User: What is the target, and where is its site?

Advisor: It is an Arm DNA-binding domain-containing protein from Allomuricauda, possibly just one domain of it. The site is mostly helical, with an adjoining loop and a little strand.

User: The binder is a nanobody, numbered sequentially along its chain.

Target: MQKNNRLTINFFTRKHKVQSENLIIYCRITIDGERTDFSINREIKTNLWDNNRKMGKGFSSYVISLNKYLDQIYTGLHEAHRLMMAEEKLITPLSIKARFFGEDEGGKTLKQLIAYHNGTMHTSLRPGTRKNYHNT

Starting design: EVQLQESGGGLVQAGGSLRLSCAASGSNFIIGFMGWYRQAPGKQREVVAVIPLLDVRKYVDSVKGRFTISRDNAKNTVYLQMNSLKPEDTAVYYCNVSLVGPGFRDEWGKGTLVTVSS

Predicted complex (target, then binder):
Amino acid sequence: MQKNNRLTINFFTRKHKVQSENLIIYCRITIDGERTDFSINREIKTNLWDNNRKMGKGFSSYVISLNKYLDQIYTGLHEAHRLMMAEEKLITPLSIKARFFGEDEGGKTLKQLIAYHNGTMHTSLRPGTRKNYHNT
Amino acid sequence: EVQLQESGGGLVQAGGSLRLSCAASGSNFIIGFMGWYRQAPGKQREVVAVIPLLDVRKYVDSVKGRFTISRDNAKNTVYLQMNSLKPEDTAVYYCNVSLVGPGFRDEWGKGTLVTVSS
């Protein structure tokens, strides 16, 4: 058994299919060569993305908010990893993602309620639904 | 719940220095992003300096070379060293931290007034 359970988190982008000036931001979770991706439901204009640092550049209100959200995702994934290691649970990209979103083990009622309020109050079922944060 | 306690504001002559501190207290929280913002009378709140988890410290151009942001993670405290202060630095300064724990949220301090006299 050669499991190191080493977590790597990378943010990356893909071009928006309709608005080619916009990038859609994804998070990649990698553990022992296996990986899974998820959208963070945020967009940024191509000229505002720093591809070397994997984050937004500049000091606009939107860029600051985006970079704060990237830090929150990074920190939350590492916390999920730390807790699951301590609990001796199976560590895979999918299990870490499930823990991060509060979708593992059905007893996470408080986390589910908070996510429900934040993400589903009527039409806002997806985290990061676009608002007036784009600088266009 | 998390509470932020700012300190270090006050009245200072132009060219002087102040050091702001913002300590986070409470239970069951993890701090990621930390930053300082300011709001001058009649203006919108603006970012001054940030210290992200994943990147180097960043400053608004008007304070580069004069202000230094730092953090002490063991004390859950963020600092802003303000040197060579100018009258245009007069504002209420607010700290802001991002939290990871039950939900994803950020918290704001109540603000500390900095007045720079000419």
């Amino acid at each position: 058994m050669q499991k190191n359970n080493r977590l790597t988190i990378n943010f990356f982008t893909r071009k928006h299919k309709v608005q080619s000036e916009n990038l859609i931001i994804y998070c990649r979770i990698t553990i022992d060569g296996e990986r899974t991706d998820f959208s963070i439901n945020r967009e940024i204009k191509t000229n505002l993305w720093d591809n070397n640092r994997k984050m937004g550049k500049g000091f606009s209100s939107y860029v600051i908010s985006l970079n704060k959200y990237l830090d929150q995702i990074y920190t939350g994934l590492h916390e999920a990893h730390r807790l699951m290691m301590a609990e001796e649970k199976l560590i895979t990209p999918l299990s870490i993602k499930a823990r991060f979103f509060g979708e593992d083990e059905g007893g996470k009622t408080l986390k589910q309620l908070i996510a429900y309020h934040n993400g589903t109050m009527h039409t806002s079922l997806r985290p990061g639904t676009r608002k007036n944060y784009h600088n266009t | 719940e998390v509470q932020l306690q700012e300190s270090g504001g006050g009245l200072v002559q132009a060219g002087g220095s102040l050091r702001l501190s913002c300590a986070a207290s409470g239970s069951n929280f993890i701090i990621g992003f930390m930053g300082w913002y300011r709001q001058a009378p009649g203006k919108q709140r603006e970012v001054v300096a940030v210290i992200p988890l994943l990147d180097v410290r960043k400053y608004v151009d008007s304070v580069k070379g004069r202000f230094t942001i730092s953090r002490d993670n063991a004390k859950n405290t963020v600092y802003l060293q303000m040197n060579s202060l100018k009258p245009e630095d007069t504002a209420v300064y607010y700290c802001n931290v991002s939290l990871v724990g039950p939900g994803f949220r950020d918290e704001w301090g109540k603000g500390t007034l900095v007045t720079v006299s000419s």

What lies behind the outcomes?

Advisor: Structures and outcomes alike are computed, not measured, with each swap's effect inferred from how a predictive model rates the interface. Each trial is compared with the running best, initially the starting design, which the model cannot place reliably on the target.

User: The first trial changes the binder's asparagine 96 to tryptophan, in CDR3. What happens?

Advisor: The swap is predicted to be deleterious. A small amide becomes a bulky ring, but neither version docks convincingly, so contacts cannot say why.

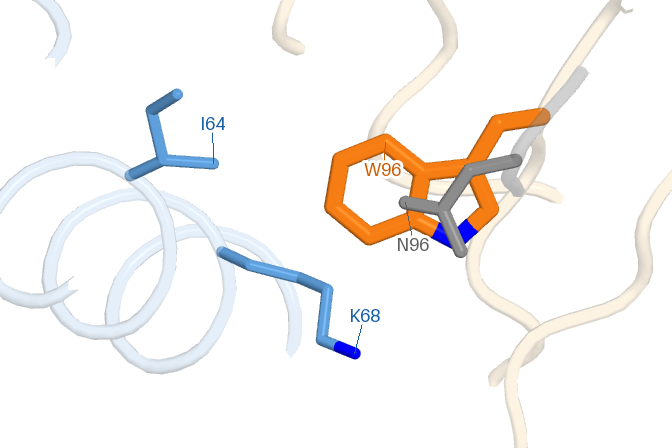
Asparagine 96 to tryptophan, with the old side chain gray, the new one orange, and target Ile64 and Lys68 blue. In every panel, a dashed line is a polar contact in that particular model; only those that persist from model to model count as bonds in the text.

User: What about phenylalanine 104 to glycine, also in CDR3?

Advisor: Predicted affinity falls. Glycine removes a ring and frees the backbone, though the placement stays too uncertain to blame either change.

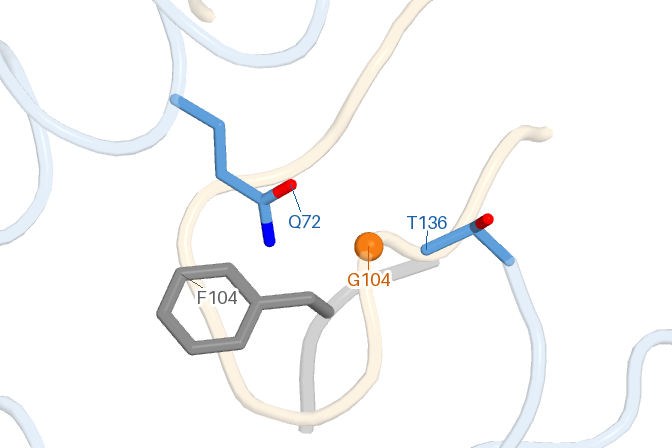
Phenylalanine 104 to glycine with target Gln72 and Thr136, the old binder overlaid on the new pose.

User: And proline 52 to glycine in CDR2, with serine 98 to asparagine in CDR3?

Advisor: Together they give a predicted loss. No dependable pose emerges, and their effects cannot be separated.

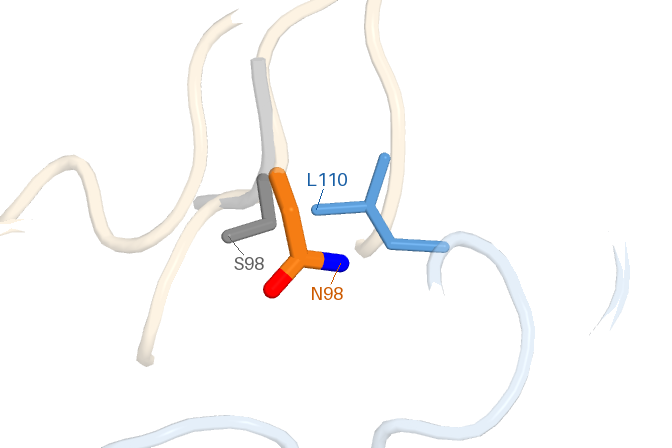
Serine 98 to asparagine with target Leu110, the old binder overlaid on the new pose.

User: How does valine 100 to leucine fare in CDR3?

Advisor: Predicted binding is weaker. The hydrophobic side chain grows slightly, but there is no trustworthy interface to interpret.

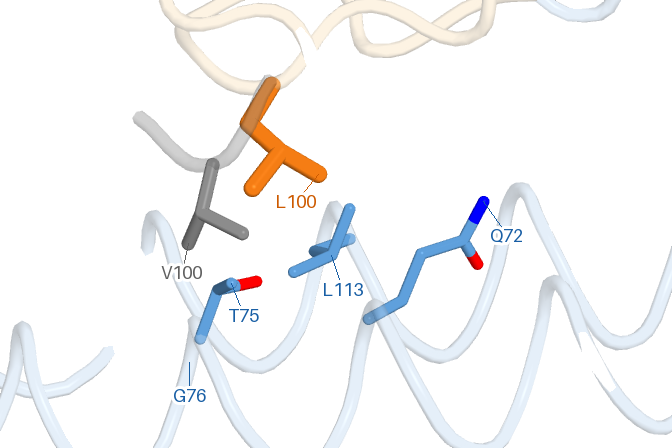
Valine 100 to leucine with target Gln72, Thr75, Gly76 and Leu113.

User: Serine 98 to leucine?

Advisor: It is predicted to be harmful. A hydroxyl gives way to a greasy branch, and the binder's position remains unresolved.

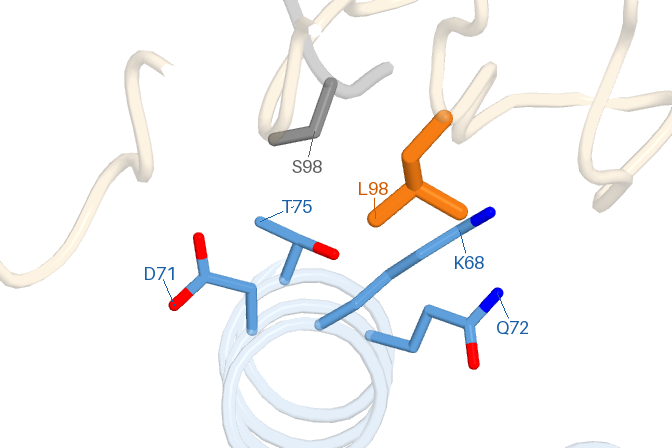
Serine 98 to leucine with target Lys68, Asp71, Gln72 and Thr75.

User: What of phenylalanine 33 to asparagine in CDR1, with serine 98 to histidine?

Advisor: Predicted affinity falls for the pair. Without a settled pose, neither swap can be singled out.

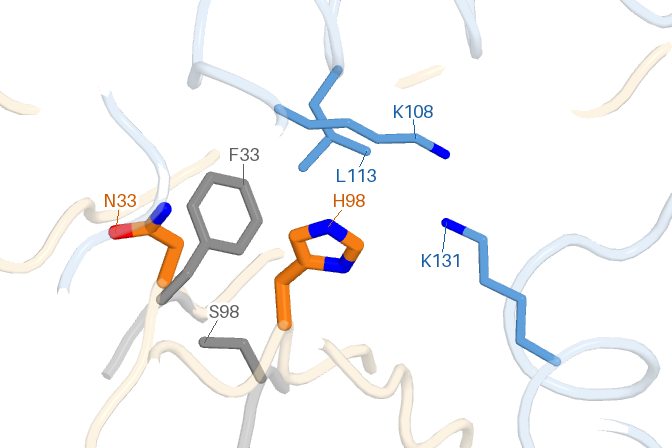
Phenylalanine 33 to asparagine and serine 98 to histidine with target Lys108, Leu113 and Lys131, the old binder overlaid on the new pose.

User: And phenylalanine 33 to methionine?

Advisor: That is a predicted loss. Methionine is hydrophobic too, though flexible, and the docking is still too doubtful to explain the difference.

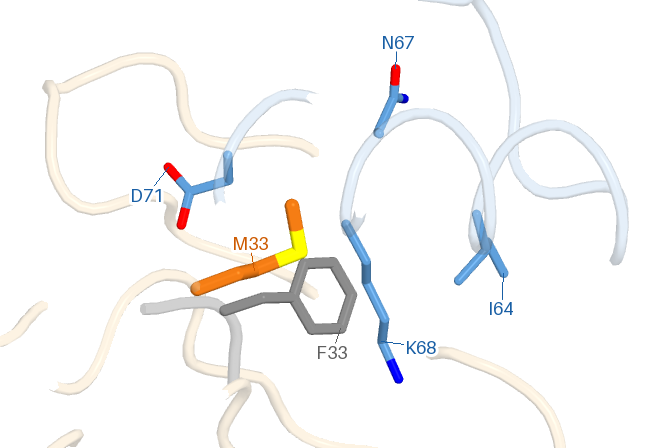
Phenylalanine 33 to methionine with target Ile64, Asn67, Lys68 and Asp71.

User: How about isoleucine 30 to lysine in CDR1, with proline 52 to lysine?

Advisor: The combination is predicted to be deleterious. It adds positive charge without producing a credible pose.

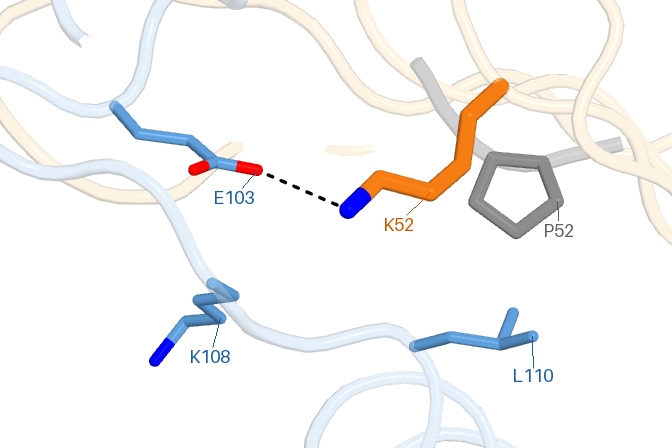
Proline 52 to lysine with target Glu103, Lys108 and Leu110, the old binder overlaid on the new pose.

User: Leucine 99 to proline, in CDR3?

Advisor: Predicted binding is weaker. Proline restricts the backbone and removes its amide hydrogen, but no reliable contacts show whether that matters.

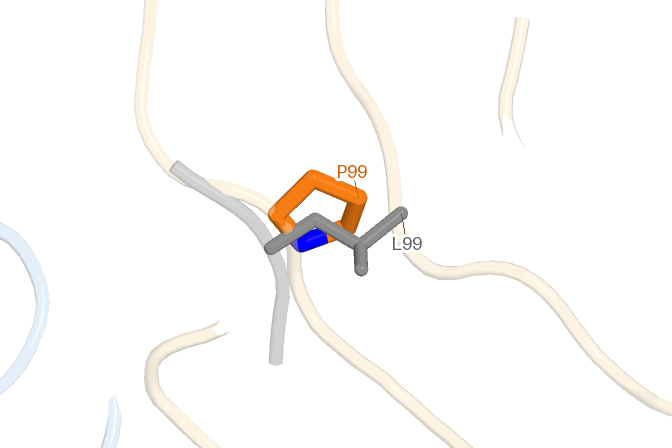
Leucine 99 to proline, with no target residue near enough to draw.

User: And leucine 53 to serine, in CDR2?

Advisor: This is a large predicted gain, and it becomes the running best. The binder now adopts a confident pose. Its Ser53 hydrogen bonds to target Asp71 and Thr75, makes a backbone hydrogen bond to Asp71, and rests against Tyr74. A small hydroxyl probably suits this polar stretch of helix, where leucine's side chain offers bulk and cannot hydrogen bond.

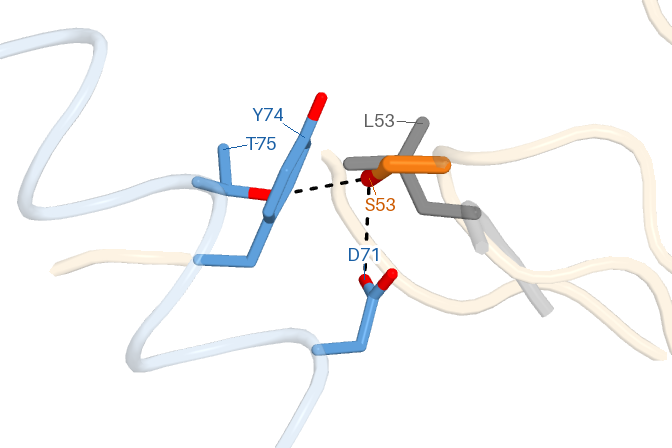
Leucine 53 to serine with target Asp71, Tyr74 and Thr75.

User: What about serine 53 to glycine with valine 56 to alanine, both in CDR2?

Advisor: The pair is predicted to be harmful. Binder Gly53 only grazes target Asp71, without serine's hydrogen bonds, and Ala56 gives up valine's packing against target Arg53 and Met55. The pose shifts, and binder Lys58 loses its hydrogen bonds to the backbone of target Gly56 and Gly58. Either truncation could be responsible.

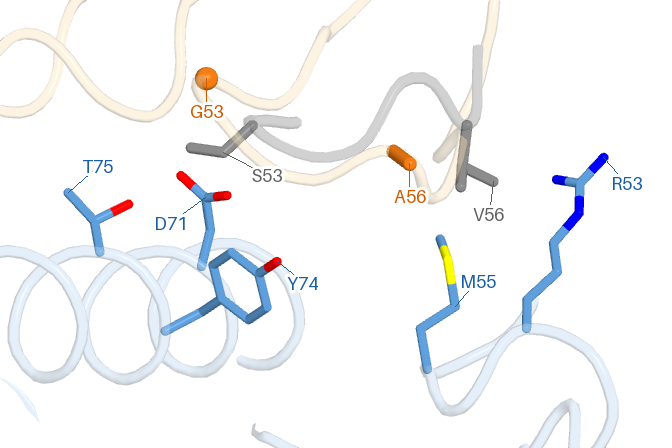
Serine 53 to glycine and valine 56 to alanine with target Arg53, Met55, Asp71, Tyr74 and Thr75.

User: Next is leucine 54 to tyrosine in CDR2, with glycine 101 to serine in CDR3.

Advisor: Predicted affinity rises, and both swaps join the running best. Binder Tyr54 packs against target Tyr74, as leucine did, while position 101 makes no lasting contact either way. Binder Val100 newly meets target Gln72. An aromatic partner may suit Tyr74, but this trial cannot assign the credit.

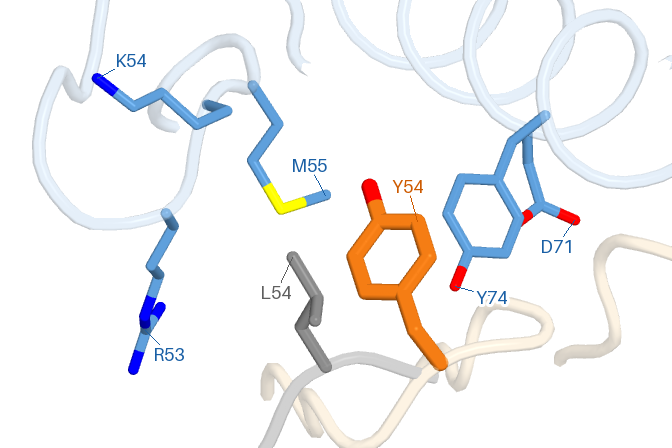
Leucine 54 to tyrosine with target Arg53, Lys54, Met55, Asp71 and Tyr74.

User: Then tyrosine 54 to arginine?

Advisor: It is predicted to be neutral, so tyrosine stays. Arginine keeps the packing on target Tyr74, reaches Phe11, and hydrogen bonds to the backbone of target Arg53 and Lys54. The extra contacts bring no net advantage, perhaps because a positive charge sits uneasily beside that basic loop.

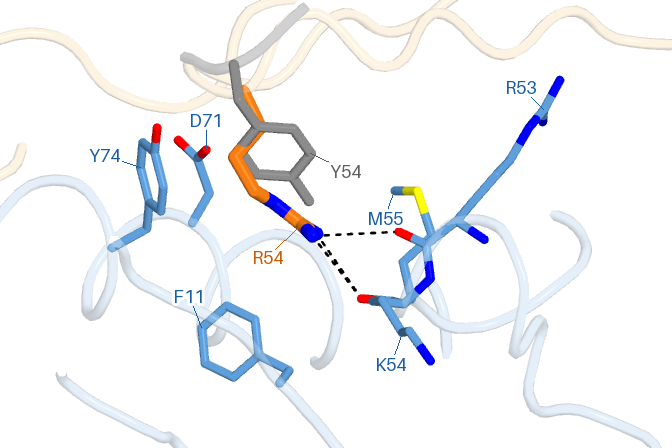
Tyrosine 54 to arginine with target Phe11, Arg53, Lys54 and Tyr74.

User: What does phenylalanine 104 to tyrosine do?

Advisor: Predicted binding is about the same, and the swap is not kept. Phenylalanine lies against target Gln112, Leu113 and Tyr116, whereas tyrosine lies against Gln72 and Leu113. The patch seems to accept either ring.

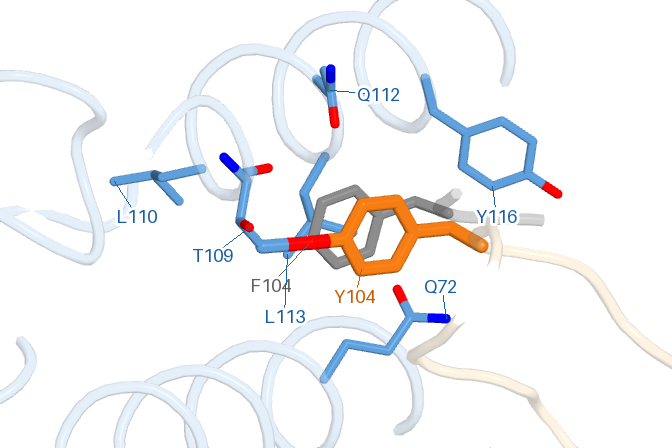
Phenylalanine 104 to tyrosine with target Gln72, Gln112, Leu113 and Tyr116.

User: And glycine 32 to threonine in CDR1, with phenylalanine 104 to glycine?

Advisor: Together they are predicted to be harmless, leaving the running best unchanged. Binder Thr32 packs against target Asp71, Gln72 and Thr75, where glycine only skimmed Asp71 and Thr75. Binder Gly104 trades the ring's packing for faint contact with target Gln72, Leu113 and Tyr116. One swap may offset the other, which would fit the earlier predicted loss from Gly104 alone, although that design had no settled pose.

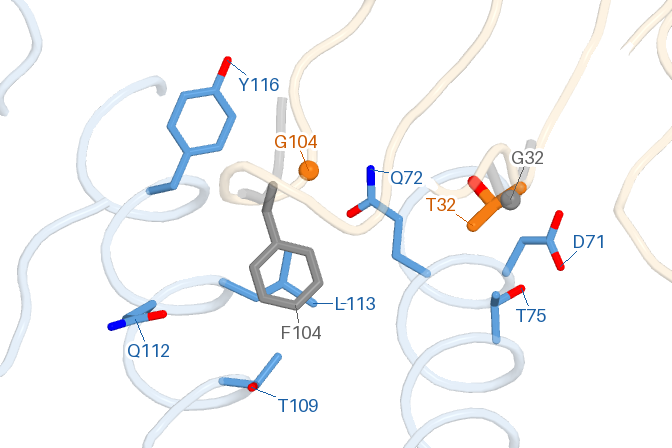
Glycine 32 to threonine and phenylalanine 104 to glycine with target Asp71, Gln72, Thr75, Leu113 and Tyr116.

User: Phenylalanine 33 to valine?

Advisor: Predicted affinity falls. Valine keeps the backbone hydrogen bond to target Asp71 and the packing on Lys68 and Asp71, but no longer reaches Asn67. Binder Val50 also loses touch with target Phe59. A broad, flat ring probably covers this helix face best, consistent with methionine's earlier predicted loss.

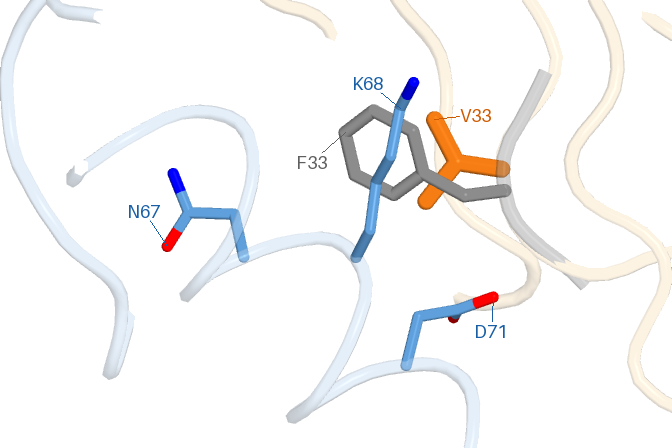
Phenylalanine 33 to valine with target Asn67, Lys68 and Asp71.

User: How does aspartate 106 to isoleucine fare in CDR3?

Advisor: It brings a large predicted loss. Binder Asp106 packs against target Lys68, forms a salt bridge with it, and makes a backbone hydrogen bond to target Tyr116. Isoleucine merely brushes Lys68. Leaving that positive charge without its acidic partner is the likely cost.

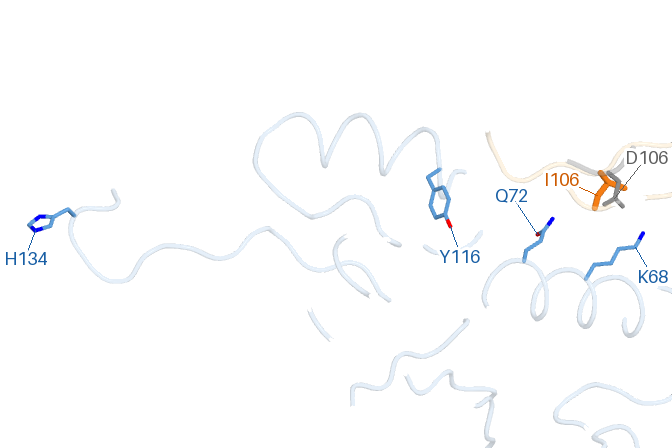
Aspartate 106 to isoleucine with target Lys68, Gln72, Tyr116 and His134.

User: And aspartate 55 to threonine, in CDR2?

Advisor: The swap is predicted to be beneficial and enters the running best. Aspartate had no stable contact, whereas binder Thr55 hydrogen bonds to the backbone of target Arg53 and packs against target Met55. Binder Tyr54 now also meets target Phe11 and Lys54, hydrogen bonding to the latter's backbone, while binder Pro52 leaves target Asp71. Threonine's hydroxyl and methyl plausibly suit a spot offering both exposed backbone and a hydrophobic side chain.

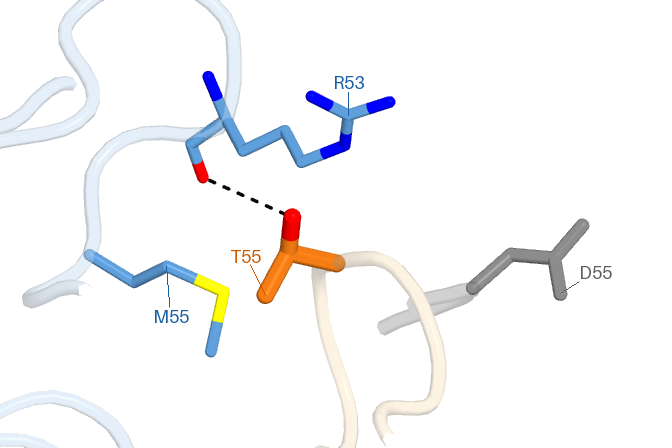
Aspartate 55 to threonine with target Arg53 and Met55, the old binder overlaid on the new pose.

User: Which design is best overall?

Advisor: The one carrying leucine 53 to serine, leucine 54 to tyrosine, aspartate 55 to threonine and glycine 101 to serine. Its modelled interface is confident, and predicted binding is far stronger than at the start.

Final design: EVQLQESGGGLVQAGGSLRLSCAASGSNFIIGFMGWYRQAPGKQREVVAVIPSYTVRKYVDSVKGRFTISRDNAKNTVYLQMNSLKPEDTAVYYCNVSLVSPGFRDEWGKGTLVTVSS

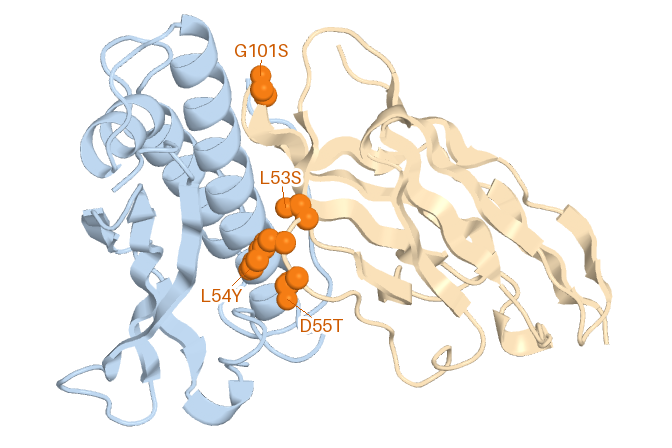
The whole final complex, target pale blue and binder pale orange, with side chains that differ from the start as orange spheres.

User: What does this target want from a binder?

Advisor: The predictions favor a small hydroxyl at binder position 53, facing target Asp71 and Thr75, and an acid at 106 to pair with target Lys68. They also favor phenylalanine at 33 across the same helix, tyrosine or arginine at 54 against target Tyr74, and threonine at 55 beside the target's loop.

Binder Val56 and Lys58 also hold that loop, while framework Val47 covers target Phe59 and Ile64. In CDR3, Asn96 hydrogen bonds to target Lys68 and residues 98 to 100 contact Gln72, though swaps there were tried only before a pose emerged. Position 104 accepts phenylalanine or tyrosine against target Leu113, and tolerates glycine when paired with binder Thr32.

The predictions argue against a hydrophobic residue at 106, leucine at 53, a smaller side chain at 33, and trimming 53 and 56 together.